# Design review: a nanobody against a Caballeronia DUF1488 domain-containing protein

Target sequence: MTFCQIMTSKPEINANISADSASVSFIALSRNNAIQCIITRKALEQCFWVPAGASDARLLKALLDGYERISARAHRKFLAHPASSIRLDVIDFAS

Starting nanobody (VHH): DVQLVESGGGLVQPGGSLRLSCAASGRTSSIKLTGWFRQAPGKEREFVVAIFWNGLTADAVSLEGRFTISRDNAKNTVYLQINSLRPEDTAVYYCASKVRLPVFFSLDEDTYDYWGQGTLVTVSS

The starting site centred on target residues Asn32 to Gln36, a loop running into a strand. The binder's CDR3 hydrogen-bonded along this stretch and laid hydrophobic side chains around it, while Phe52 in its CDR2 rested on target Ile27. Numbering is sequential along each chain, not by an antibody scheme.

All structures and binding outcomes here were computed predictions, and none was measured.

## 1. T57L and F105W

Binder Thr57 in CDR2 had no steady contact, while Phe105 packed against target Ala34 and paired with its backbone. Versus the current lead, still the starting design, this mutant was predicted to be a far weaker binder. It had no reliable pose, and neither swap could be blamed separately.

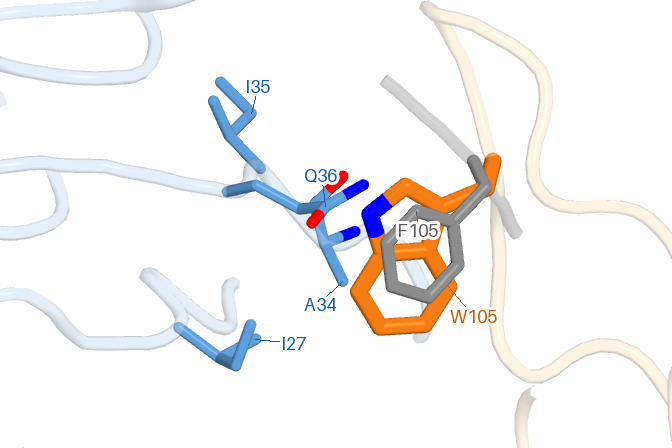
F105W overlaid on the earlier pose, with the old side chain gray, the new one orange, and target Ile27, Ala34, Ile35 and Gln36 blue. The close-ups each come from a single predicted structure, whose polar contacts are dashed; the text counts only contacts that most of the models share.

## 2. L107Y

Binder Leu107 in CDR3 lay against target Leu29 and Asn32, sharing a backbone hydrogen bond with the latter. The swap produced looser predicted binding and was dropped. No dependable pose emerged, but tyrosine may have been too long for this spot.

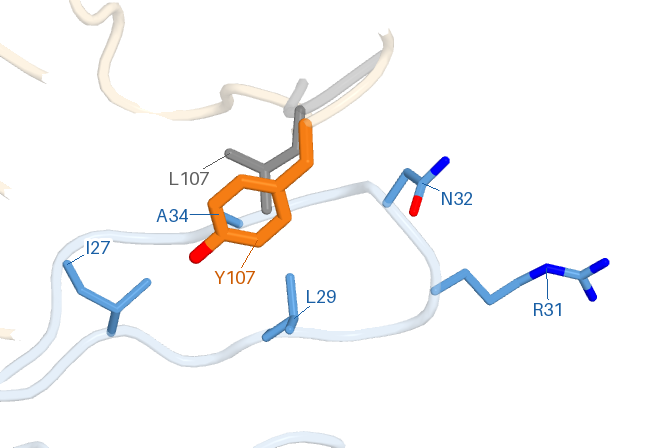
L107Y overlaid on the earlier pose, near target Leu29 and Asn32.

## 3. V103N

Binder Val103 in CDR3 paired backbones with target Gln36 and touched target Ser84 and Ser85. The swap strongly disfavored modelled binding. The new contacts were uncertain; asparagine probably replaced valine's compact, strand-favoring hydrophobic side chain poorly.

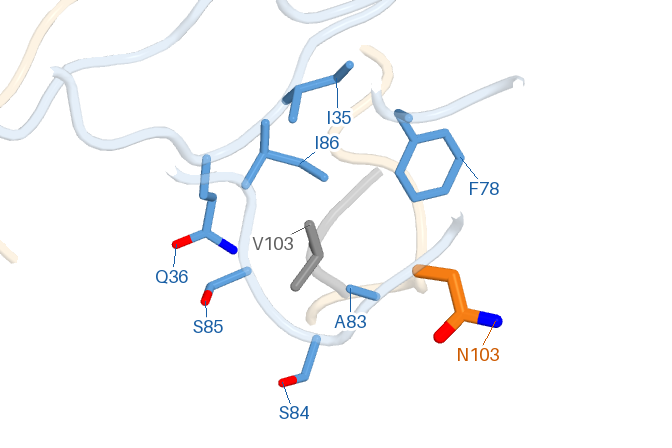
V103N overlaid on the earlier pose, near target Gln36, Ser84 and Ser85.

## 4. G55S and L101F

Binder Gly55 in CDR2 grazed target Ser9, and binder Leu101 in CDR3 grazed target Gln36. The mutant was computed to be a much worse binder than the current lead. It could not be placed reliably, and such faint original contacts did not explain the loss.

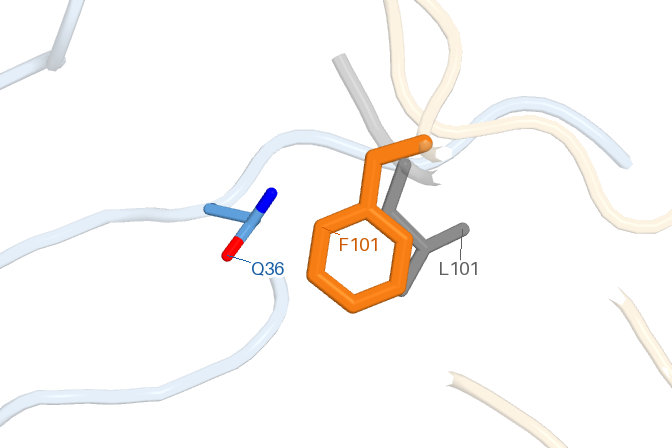
L101F overlaid on the earlier pose, beside target Gln36.

## 5. L56R and V103L

Binder Leu56 in CDR2 brushed target Ile27, while binder Val103 sat against target Gln36, Ser84 and Ser85. This mutant was expected to bind far more weakly than the current lead. Its pose was unresolved, so a charge near a hydrophobic residue and crowding at position 103 both remained possible causes.

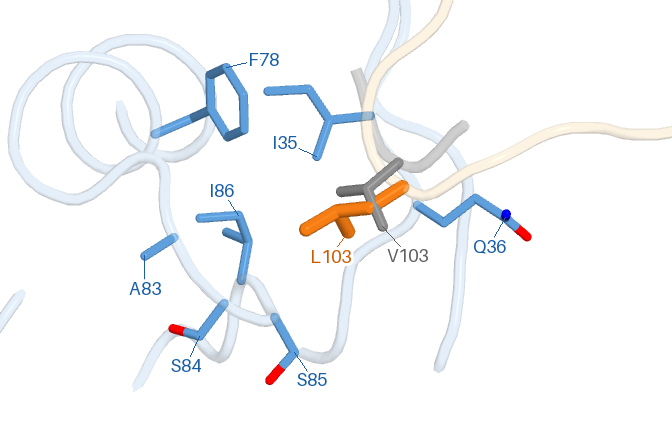
V103L among target Gln36, Phe78, Ser84 and Ser85.

## 6. F105W and D108P

In the binder's CDR3, Phe105 covered target Ala34 and Asp108 hydrogen-bonded to target Asn32. Together the swaps loosened predicted binding. No trustworthy pose resulted. Tryptophan added bulk, while proline removed the carboxylate and constrained the backbone, and either could have mattered.

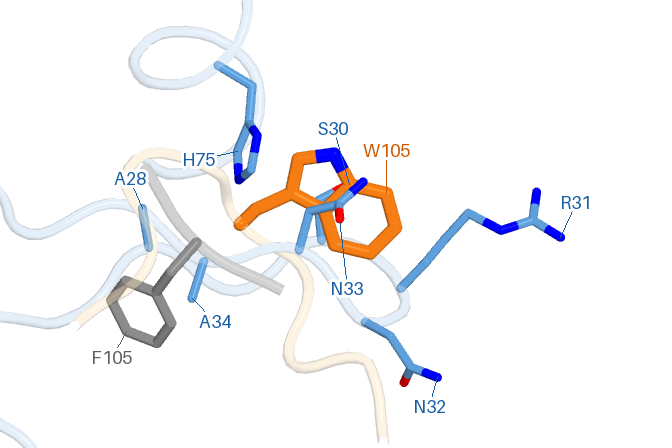
F105W overlaid on the earlier pose, near target Asn32, Asn33 and Ala34.

## 7. F105W

Binder Phe105, the partner of target Ala34, was now changed alone. The swap strongly disfavored predicted binding, so the starting design remained the current lead. With no settled pose, a poor fit for the larger ring was only an inference. This swap could have sufficed to sink mutant 1, though the milder loss in mutant 6 went unexplained.

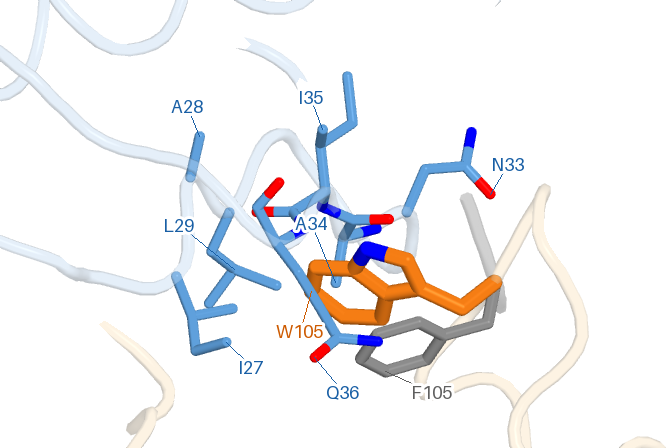
F105W overlaid on the earlier pose, near target Ile27, Ala34 and Gln36.

## 8. T57Y and D59L

Neither Thr57 nor Asp59 in the binder's CDR2 touched the target steadily. The mutant was predicted to be a better binder than the current lead, and replaced it.

The pose shifted. Binder Tyr57 packed against target Ile13 and Asn14, hydrogen-bonding to the latter through its backbone, and binder Leu59 lay on target Glu12 and paired backbones with it. Binder Gly55 and Leu56 also engaged target Asn14, while binder Leu107 left target Leu29. Gripping this second target loop likely explained the gain, though neither swap was tested alone.

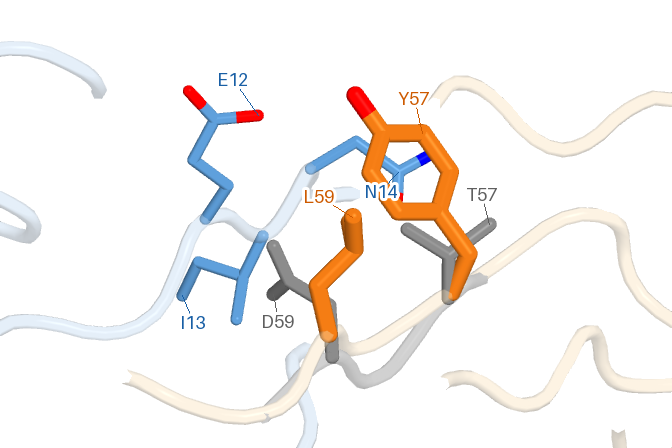
T57Y and D59L beside target Glu12, Ile13 and Asn14, with the old binder overlaid on the new pose.

## 9. F104Y

Binder Phe104 in CDR3 nestled among target Asn33, Ile35 and Phe78. The mutant was predicted to bind about as well as the current lead and was not kept. Tyrosine retained those contacts and reached target His75 on the helix, suggesting that the shared aromatic ring did the useful work.

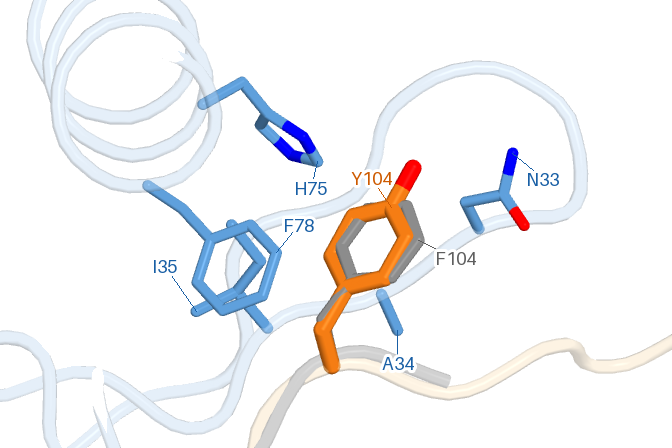
F104Y among target Asn33, Ile35, His75 and Phe78.

## 10. L59S

Binder Leu59 rested on target Glu12 and paired with its backbone. The swap produced tighter predicted binding and was carried forward. Serine kept the pairing and traded the packing for a side-chain hydrogen bond to the same backbone. A smaller, polar residue probably suited this polar spot better than leucine.

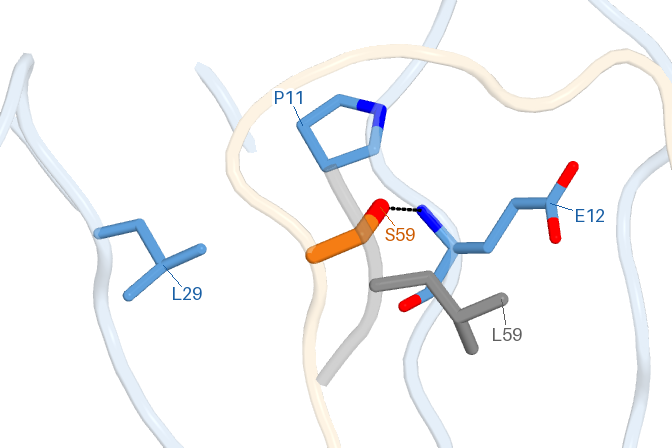
L59S near target Pro11, Glu12 and Leu29.

## 11. S106F

Binder Ser106 in CDR3 only skimmed target Asn32 and Asn33. The swap heavily disfavored modelled binding. No clear pose remained; a bulky ring may have crowded the neighboring backbone hydrogen bonds.

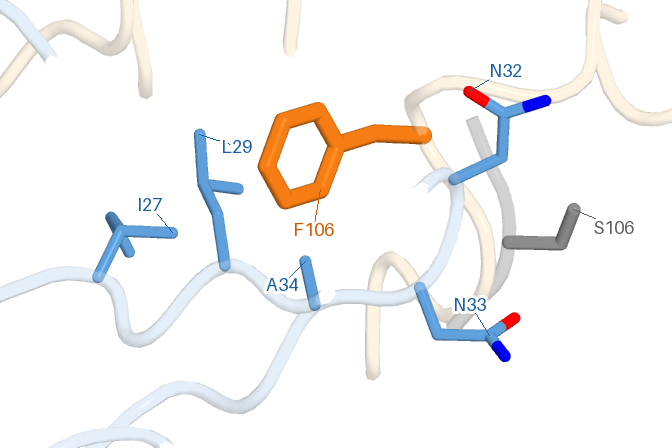
S106F overlaid on the earlier pose, near target Asn32, Asn33 and Ala34.

## 12. Y57P

Binder Tyr57 by now lay along target Glu12, Ile13 and Asn14, with backbone hydrogen bonding to the last. The mutant was computed to be a far worse binder than the current lead. Its placement was uncertain, but proline lacks both the aromatic ring and a backbone NH, and probably disrupted the pairing.

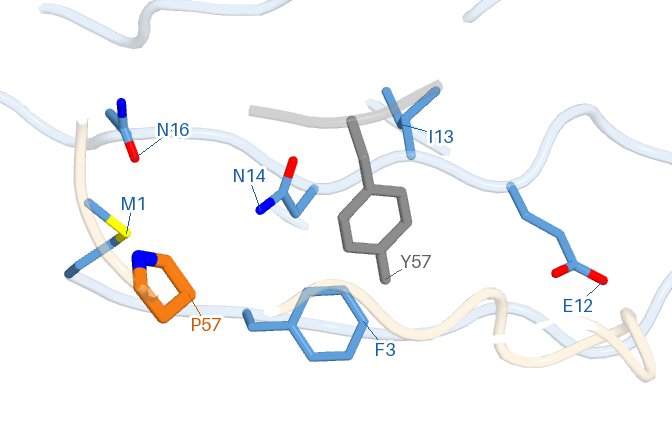
Y57P overlaid on the earlier pose, near target Glu12, Ile13 and Asn14.

## 13. F52I

Binder Phe52 in CDR2 leaned on target Ile27. Versus the current lead, the mutant was predicted to be much the stronger binder, and took its place. Isoleucine touched both target Ile27 and Gln36, and binder Leu107 regained packing against target Asn32. The smaller aliphatic side chain may have let both binder loops seat more closely.

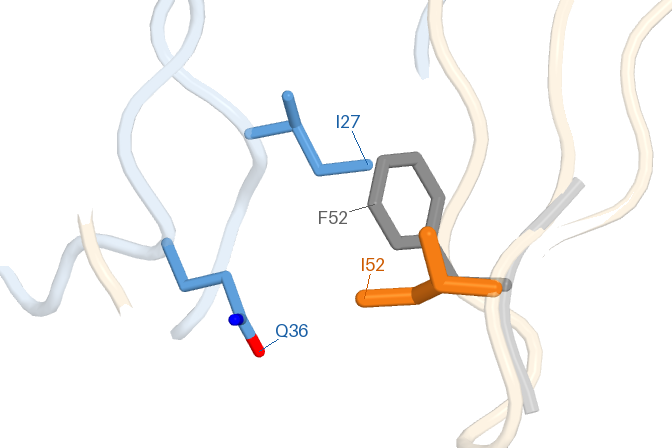
F52I beside target Ile27 and Gln36.

## 14. I52L

Binder Ile52 bridged target Ile27 and Gln36. The swap produced roughly equivalent predicted binding, so isoleucine stayed. Leucine kept both contacts, although binder Leu101 lost its packing on target Gln36. Size and aliphatic character seemed to matter more than branching.

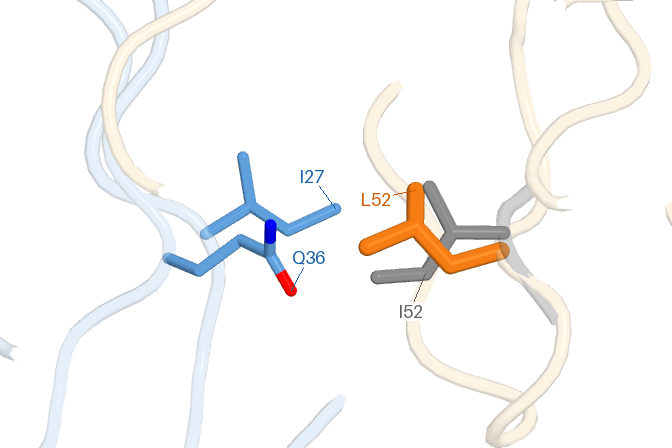
I52L beside target Ile27 and Gln36.

## 15. S59N

Binder Ser59 held the backbone of target Glu12 through both its own backbone and its hydroxyl. The swap had an essentially neutral influence on modelled binding and was not adopted. Asparagine kept the backbone pairing and packed on that residue, so serine's extra hydrogen bond appeared dispensable.

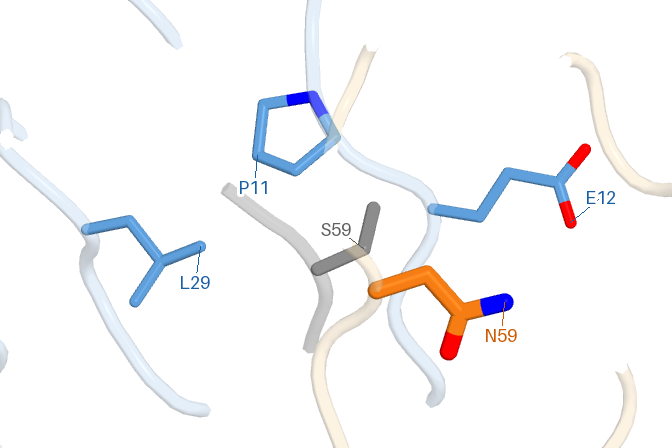
S59N near target Pro11, Glu12 and Leu29.

## 16. S106T

Binder Ser106 lightly touched target Asn32 and Asn33. The mutant was expected to be about as good a binder as the current lead, which was retained. Threonine made the same faint contacts. Elsewhere, binder Asn54 gained a backbone hydrogen bond to target Asn16, and binder Tyr57 lost its packing on target Glu12. Position 106 apparently had room for an extra methyl group.

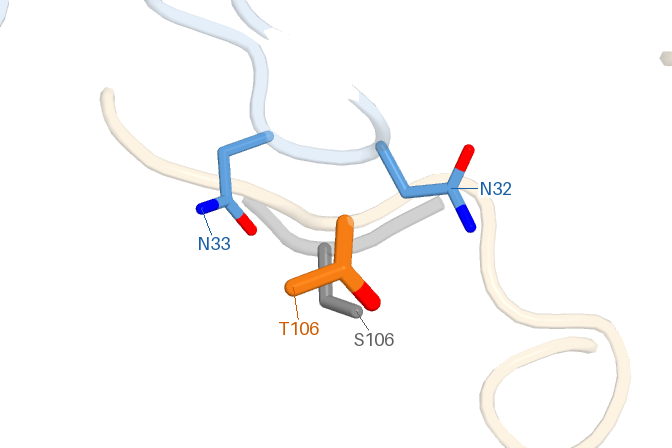
S106T beside target Asn32 and Asn33.

## The final design and what the target wants

The best design carried F52I, T57Y and D59S, and was predicted to bind far better than the start, with a confidently modelled interface.

Final sequence: DVQLVESGGGLVQPGGSLRLSCAASGRTSSIKLTGWFRQAPGKEREFVVAIIWNGLYASAVSLEGRFTISRDNAKNTVYLQINSLRPEDTAVYYCASKVRLPVFFSLDEDTYDYWGQGTLVTVSS

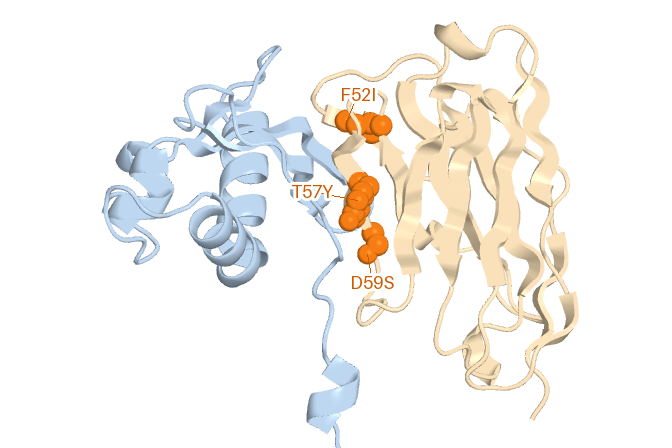
The final complex, with the target pale blue, the binder pale orange and the side chains changed by F52I, T57Y and D59S as orange spheres.

The predictions favored a binder that paired backbones with two stretches of the target. Along target Asn32 to Gln36, CDR3 did best with compact Val103, phenylalanine or tyrosine at 104, Phe105, a small serine or threonine at 106, and Leu107. Along target Glu12 to Asn14, the favored CDR2 combined Tyr57 with a small polar residue, serine or asparagine, at 59. Between them, binder position 52 preferred isoleucine or leucine to phenylalanine against target Ile27 and Gln36.

The predictions argued against asparagine at binder position 103, proline at 57, and added aromatic bulk at 105, 106 or 107.